# A nanobody against a Paenibacillus DUF1722 protein

Our target is a DUF1722 domain-containing protein from Paenibacillus: MNQAPQAIPSHLINDRYWKGTLHLFLNHGKLSRFLTDDFIDLQSARIAGDKLKRISAPWSQSEKFLLNLALHLFNERHKVNLSDMDYLDPHNKALAFEALRLRFG

Our starting nanobody, numbered sequentially along the chain, is: EVQLLESGGGEVQPGGSLRLSCAASGFTISIFVMSWYRQAPGKQREWVSTIFVAGNTEYAESVKGRFTISRDNAKNTLYLQMSSLRAEDTAVYYCAAVGIDYERPKLLHYWGQGTLVTVKP

The two are predicted to dock like this:
Amino acid sequence: MNQAPQAIPSHLINDRYWKGTLHLFLNHGKLSRFLTDDFIDLQSARIAGDKLKRISAPWSQSEKFLLNLALHLFNERHKVNLSDMDYLDPHNKALAFEALRLRFG
Amino acid sequence: EVQLLESGGGEVQPGGSLRLSCAASGFTISIFVMSWYRQAPGKQREWVSTIFVAGNTEYAESVKGRFTISRDNAKNTLYLQMSSLRAEDTAVYYCAAVGIDYERPKLLHYWGQGTLVTVKP
């Protein structure tokens, strides 16, 4: 069969909008529960952000912040208040900083 | 071919200990979120513990302090060390994996067949 021209993969890990977001989902207990096709569509590059925010209504402040950060790093329409980093324990704070480094560094 | 194969289940007295193993093949566990779940007869499957890609761990409140999740990346094997076992820990224990196939891309979800743990009264 013919060899197609080299397609540049739109690889999610190499996409600056996805790098930080997936880091948070892969390493945070509450977020990792939503690594399912109902919420994350890697093929169409979509996240069900509004549905996740509704589900997160009873979550702790730190959990809500990490969700909002994960959504913001992918799509800036989801806003975050950086003062809410004060709710994070050292482990979750390290996750947030690494997500920022992956997105912007 | 992907496979998760649990072992180490059996009968144990209350207060006893068991170590469950989950040997993975066809993928590398160090880049997957690895979990244990359990299902007692007539009940819904419940989450027990998770070790994340970065190596941090979490536990269900009912097992915290008694169970320890760990992995050996060189052997591609996940473990659950169970101690201070109680009758309510009787269940089939399942190994589960969640990860990303970066080439397609898509989410990957793998489950083992389960290993039975019975805590005798």

The structures and binding outcomes we discuss are computational estimates, and none has been measured.

## The CDR2 and CDR3 loops

We begin with p.Glu58Ile in CDR2, where the binder's glutamate only grazes target Gly29. Predicted affinity decreases sharply. The calculation cannot place this variant on the target with confidence, and so faint a contact does not explain so large an effect. The starting design remains the parent, meaning the best design so far, on which each variant is built.

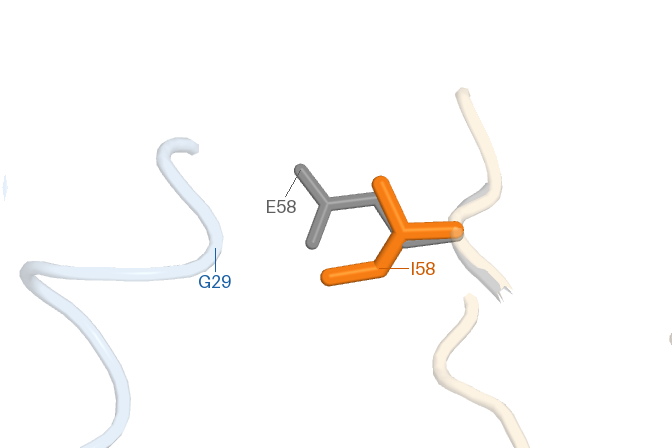
Here p.Glu58Ile is laid onto the parent's pose near target Gly29, with the old side chain gray, the new one orange and the target blue. These views use one predicted model apiece and draw its polar contacts as dashes; only those that persist from model to model count as bonds in the text.

Now take p.Ile100Asp in CDR3. This isoleucine rests against Leu22 and Leu26, both in a helical part of the target. The variant is predicted to bind far more weakly, and no reliable binding arrangement emerges. Leucines offer a polar group nothing in exchange for the water it sheds, so this site probably needs a hydrophobic partner.

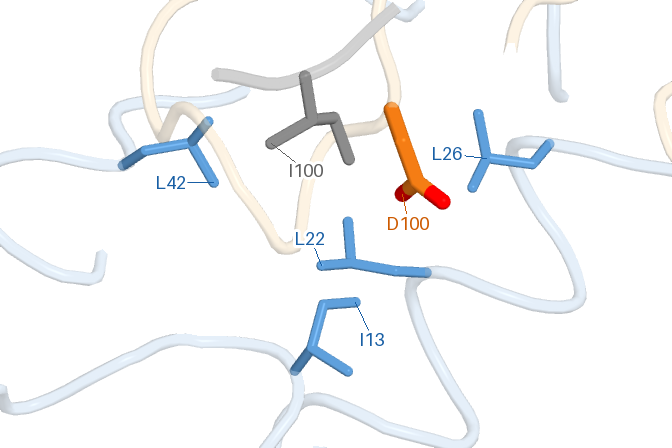
We see p.Ile100Asp on the parent's pose, among target Ile13, Leu22, Leu26 and Leu42.

Further along CDR3 comes p.His109Phe. The histidine donates a hydrogen bond to the backbone of target Leu35 and leans on target Thr36. This replacement is predicted to destabilize the complex greatly, leaving its geometry uncertain. Phenylalanine keeps a flat ring but lacks the nitrogens, which suggests that the polar interaction matters here.

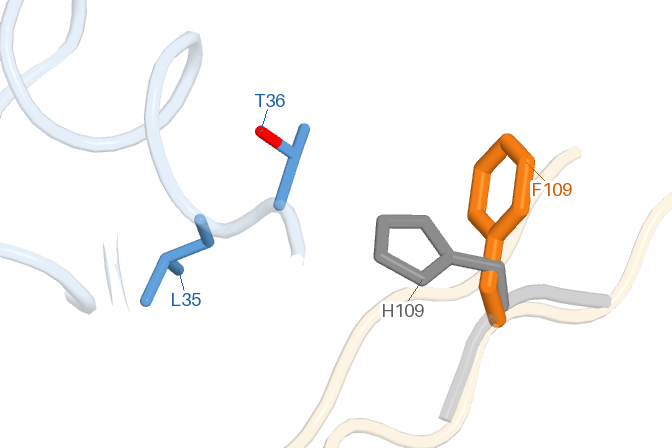
The replacement p.His109Phe is overlaid on the parent's pose beside target Leu35 and Thr36.

Back in CDR2, p.Val53Lys changes a residue whose backbone hydrogen-bonds to target Asn27. The calculation strongly disfavors it and finds no convincing placement. Lysine has the same backbone groups, so that bond alone gives no explanation. Perhaps a long, charged side chain is hard to accommodate so near the target.

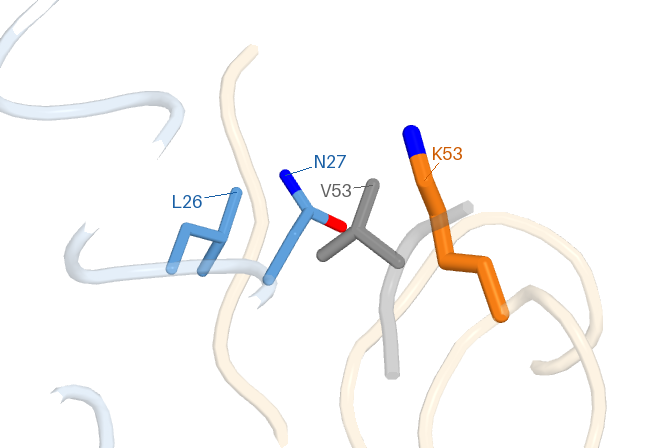
This view shows p.Val53Lys with target Leu26 and Asn27.

What about p.Leu107Gly? The CDR3 leucine nestles among target Leu35, Thr36 and Leu42. Its replacement is predicted to be very harmful, and we get no trustworthy model of the complex. Glycine removes the hydrophobic side chain and loosens the backbone, and either could contribute.

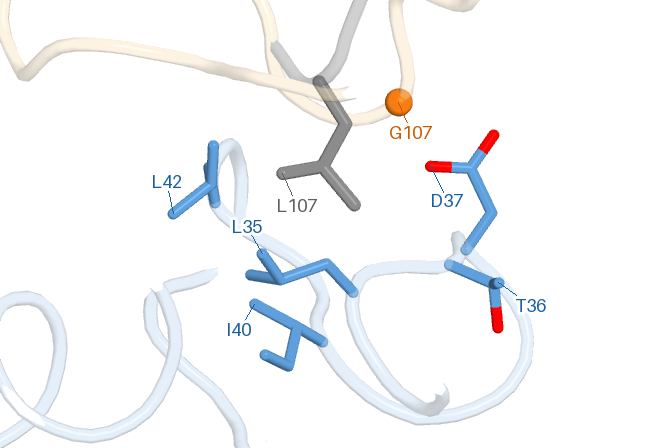
Target Leu35, Thr36, Asp37, Ile40 and Leu42 appear with p.Leu107Gly, laid onto the parent's pose.

With p.Ile100His we revisit the CDR3 isoleucine that touches target Leu22 and Leu26. Predicted affinity decreases steeply, and the binder's position becomes unclear. Histidine and aspartate differ in size and charge, yet both are polar. The simplest reading is that these leucines prefer a nonpolar neighbor.

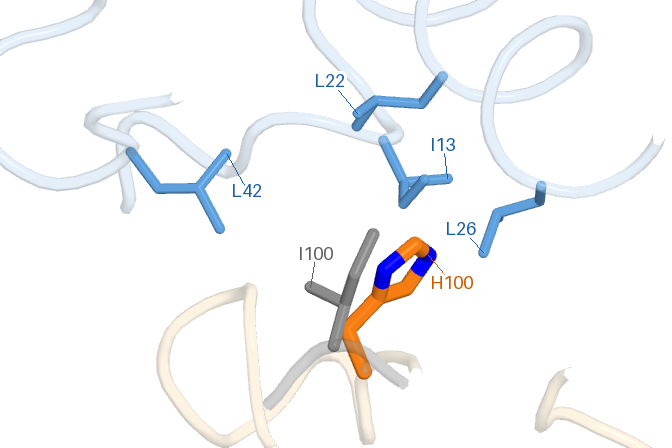
On the parent's pose, p.Ile100His is drawn with target Ile13, Leu22, Leu26 and Leu42.

Nearby in CDR3, p.Tyr102His replaces a tyrosine that lies against target Ile13. This variant is predicted to bind much more weakly. It yields no dependable structure, and the old contact cannot tell us whether the trouble comes from removing tyrosine or from introducing histidine.

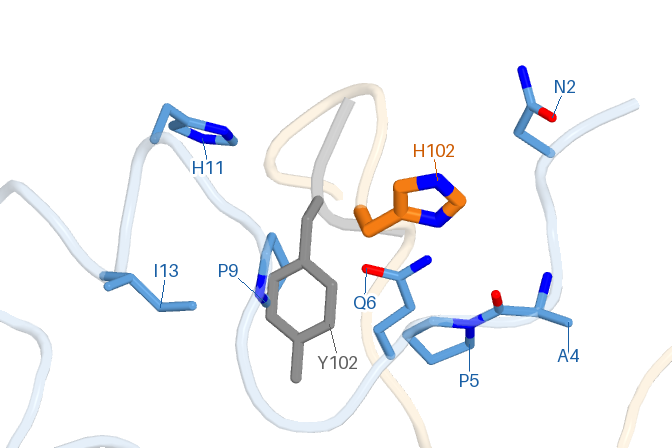
We see p.Tyr102His with target residues including Pro5, Gln6, Pro9, His11 and Ile13.

Next is p.Ala54Asp in CDR2, where the alanine's backbone makes a hydrogen bond to target Asn27. The replacement is predicted to destabilize the complex severely, with no clear docking position. A carboxylate may be too large or too costly to strip of water here. Our parent is still the starting design.

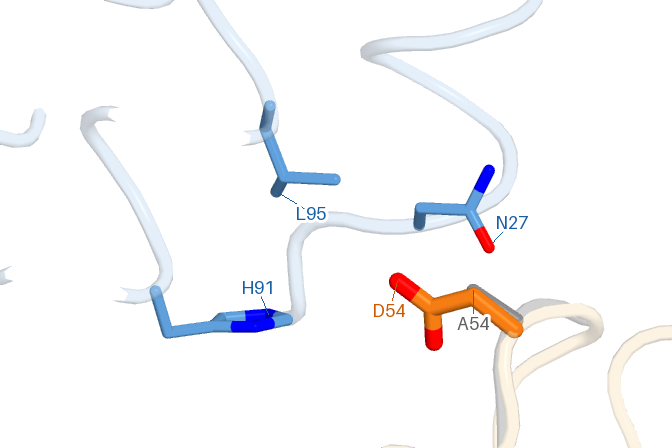
The parent's pose places p.Ala54Asp beside target Asn27, His91 and Leu95.

## The middle of CDR3

Consider p.Arg104Lys. The binder's arginine uses its backbone to hydrogen-bond with Gln43, in a target loop. Predicted affinity increases. Lysine retains the positive charge with a smaller end group, but it only brushes Gln43, so the contacts leave the gain unexplained. We carry p.Arg104Lys forward in a new parent.

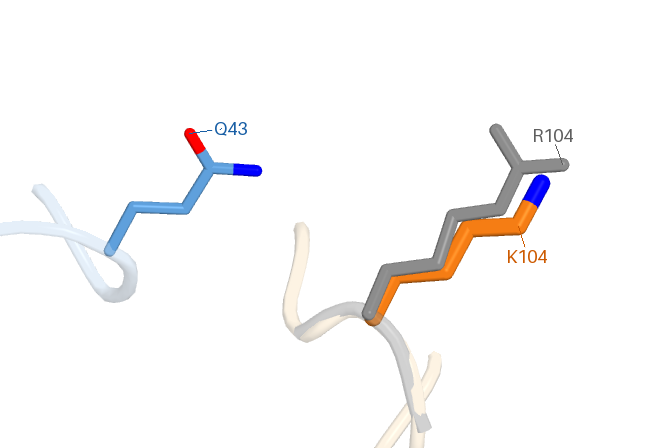
This close-up shows p.Arg104Lys and target Gln43.

On that parent comes p.Tyr102Ser, at a tyrosine that now contacts target Leu12 and Ile13. The replacement is predicted to be harmless, though it brings no clear benefit. Serine just reaches target Pro9 and His11. Binder Pro105 loses its contact with target Leu12 and its backbone hydrogen bond to target Gln43, while Ile31 in the binder's CDR1 picks up target Pro5, Gln6 and Ala7. These gains and losses may cancel. The aromatic ring thus appears dispensable in this background, but the parent stays as it is.

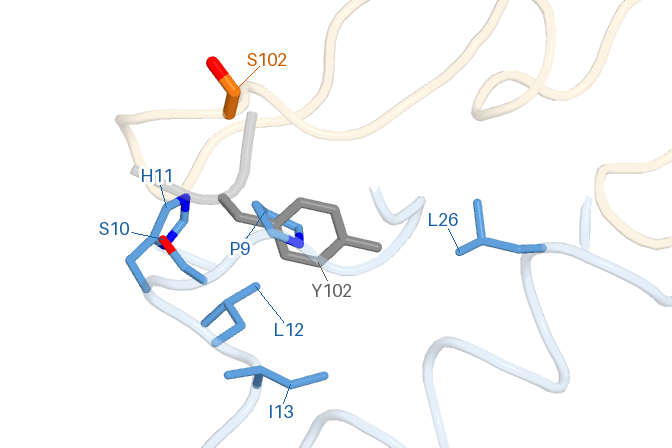
Here is p.Tyr102Ser with target Pro9 through Ile13, and Leu26.

## CDR1 and target Leu26

We turn to p.Val33Phe, at a CDR1 valine that sits against target Leu26. The variant is heavily disfavored by the calculation, which settles on no credible complex. Phenylalanine is hydrophobic too, so size or shape is the likelier problem.

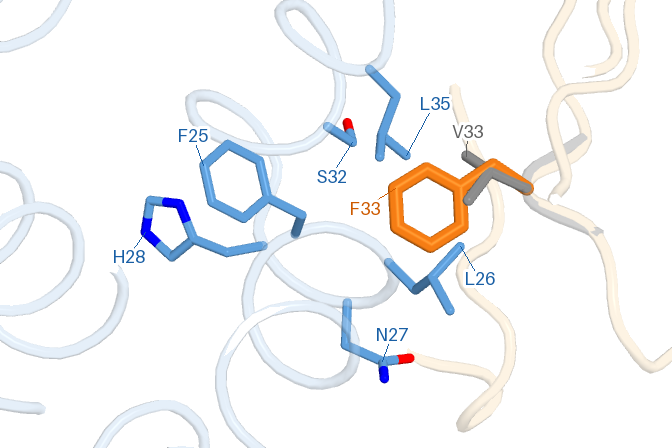
Overlaid on the parent's pose, p.Val33Phe appears with target residues including Phe25, Leu26, Ser32 and Leu35.

The variant p.Val33His offers target Leu26 a smaller, polar ring in place of the same valine. It is predicted to bind far more weakly, again without a well-defined orientation. Histidine is still larger than valine, so crowding remains plausible, and polarity may add to the cost.

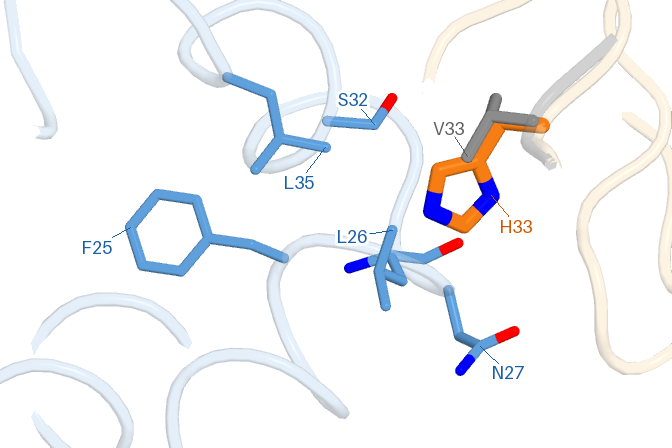
Here p.Val33His occupies the parent's pose near target Phe25, Leu26, Asn27, Ser32 and Leu35.

In p.Val33Tyr, the valine beside target Leu26 gives way to a ring bearing a hydroxyl. Predicted affinity decreases greatly, and the modelled placement is unreliable. Rings of differing polarity all fare alike, which points to a space that suits a compact side chain. The parent keeps Val33.

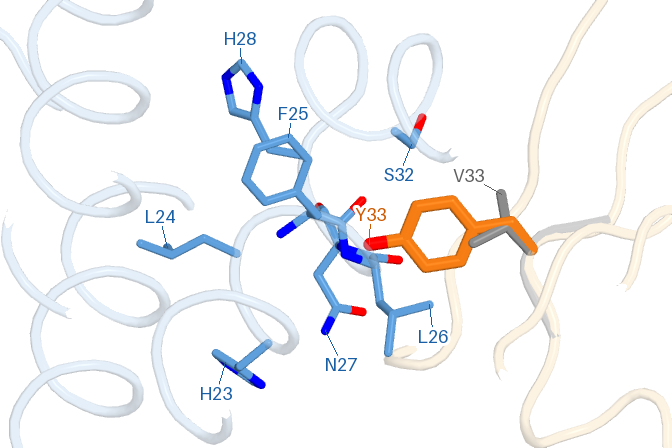
We see p.Val33Tyr on the parent's pose with target His23 through His28, and Ser32.

## Around target Asn27 and His11

Now we have a pair, p.Phe52Asn + p.Tyr102Ser. In CDR2, the phenylalanine lies across target Asn27, His28 and Gly29. In CDR3, the tyrosine touches target Leu12 and Ile13. This variant is predicted to bind more tightly, and both replacements join p.Arg104Lys in the parent.

Binder Asn52 fits against target Leu26, Asn27 and Ser32, forming hydrogen bonds to Ser32 and to the target backbone at Asn27 and His28. Binder Ser102 again skims target Pro9 and His11, and binder Ile31 gains target Pro5, Gln6 and Ala7. Meanwhile, binder Val53 gives up its backbone hydrogen bond to target Asn27, and binder Pro105 loses its contact with target Leu12 and its backbone bond to target Gln43.

Since p.Tyr102Ser alone makes little difference on the same parent, the gain seems to depend on p.Phe52Asn, though we cannot say whether it would hold without the serine. The likely lesson is that a small amide satisfies polar groups that a phenyl ring merely covers.

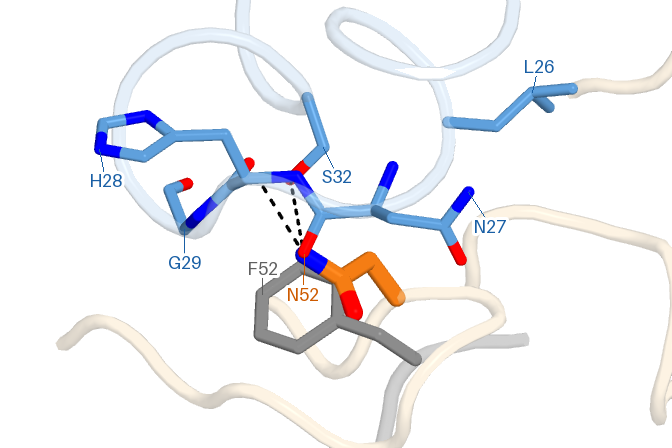
This view shows p.Phe52Asn with target Leu26, Asn27, His28, Gly29 and Ser32.

Staying in CDR2, we come to p.Asn56Ser. The asparagine hydrogen-bonds to the backbone of target Asn27, and it both touches and hydrogen-bonds to target His91. The replacement is predicted to be harmful. Serine makes only glancing contact with target Asn27, Gly29 and His91. Elsewhere, binder Val53 parts from target Ala7, and binder Ile100 from target Leu42. Serine is probably too short to reach the amide's partners, and the parent retains Asn56.

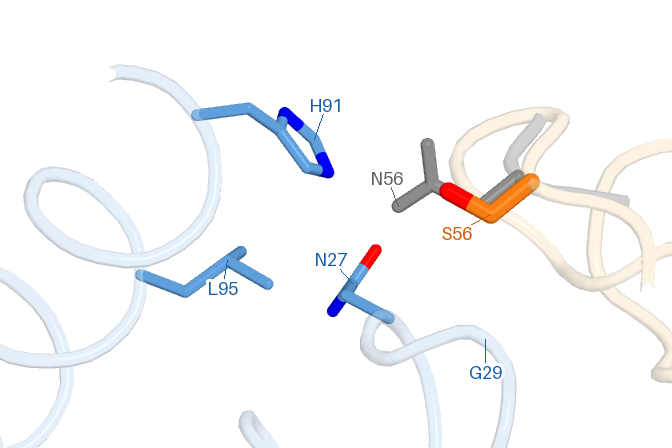
Target Asn27, Gly29, His91 and Leu95 are drawn around p.Asn56Ser.

Over in CDR3, p.Glu103Lys reverses the charge of a residue that scarcely meets target His11. The calculation favors this variant, which becomes the parent. Lysine's contact with His11 is just as light, so no new direct interaction at this position accounts for the result. Longer-range electrostatics or a shift in the loop's preferred shape might contribute.

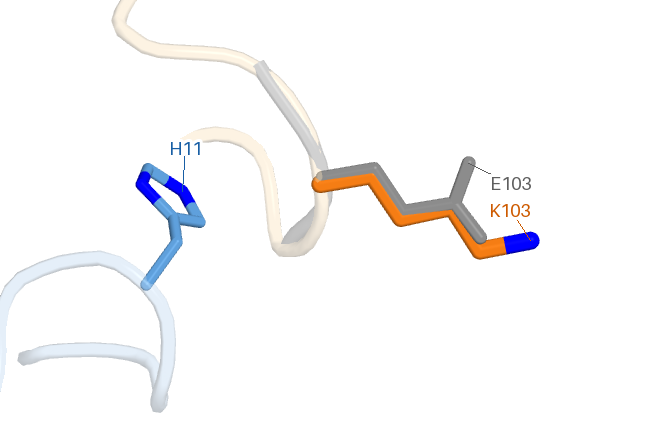
Here we see p.Glu103Lys next to target His11.

## The whole interface

The best design carries p.Phe52Asn + p.Tyr102Ser + p.Glu103Lys + p.Arg104Lys. It is predicted to bind much more tightly than the starting nanobody, and its interface is modelled with confidence.

Its sequence is: EVQLLESGGGEVQPGGSLRLSCAASGFTISIFVMSWYRQAPGKQREWVSTINVAGNTEYAESVKGRFTISRDNAKNTLYLQMSSLRAEDTAVYYCAAVGIDSKKPKLLHYWGQGTLVTVKP

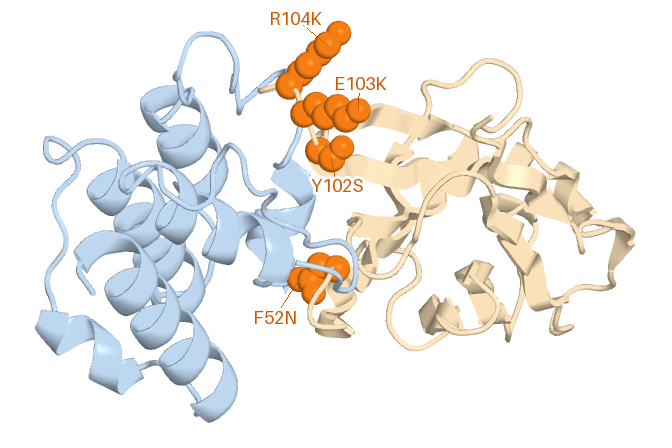
The whole complex shows the target in pale blue and the binder in pale orange, with side chains that differ from the start as orange spheres.

So what does this target want from a binder? The predictions favor aliphatic side chains against its leucines. Binder Ile100 meets target Pro9 and Leu22, binder Leu107 meets target Leu35, Thr36 and Leu42, and the binder's compact Val33 meets target Leu26 and Ser32. Binder Ile31, Trp47, Val98 and Pro105 extend the modelled contact surface, although no variant tests them.

Around target Asn27, the predictions favor hydrogen bonding: asparagines at binder positions 52 and 56, with small, uncharged residues at 53 and 54 contributing their backbones. They also favor keeping binder His109, which in the best design bonds to target Asp37, and binder Glu58, which lies against target Gly29 and Lys30 despite the like charge of target Glu63 nearby. The middle of CDR3 offers room for change, with serine tolerated at 102 and lysines favored at 103 and 104.

On these predictions, the things to avoid in the binder are rings at 33, charged side chains at 53 or 54, a shortened side chain at 56, polar residues at 100, histidine at 102, glycine at 107, and nonpolar replacements at 58 or 109.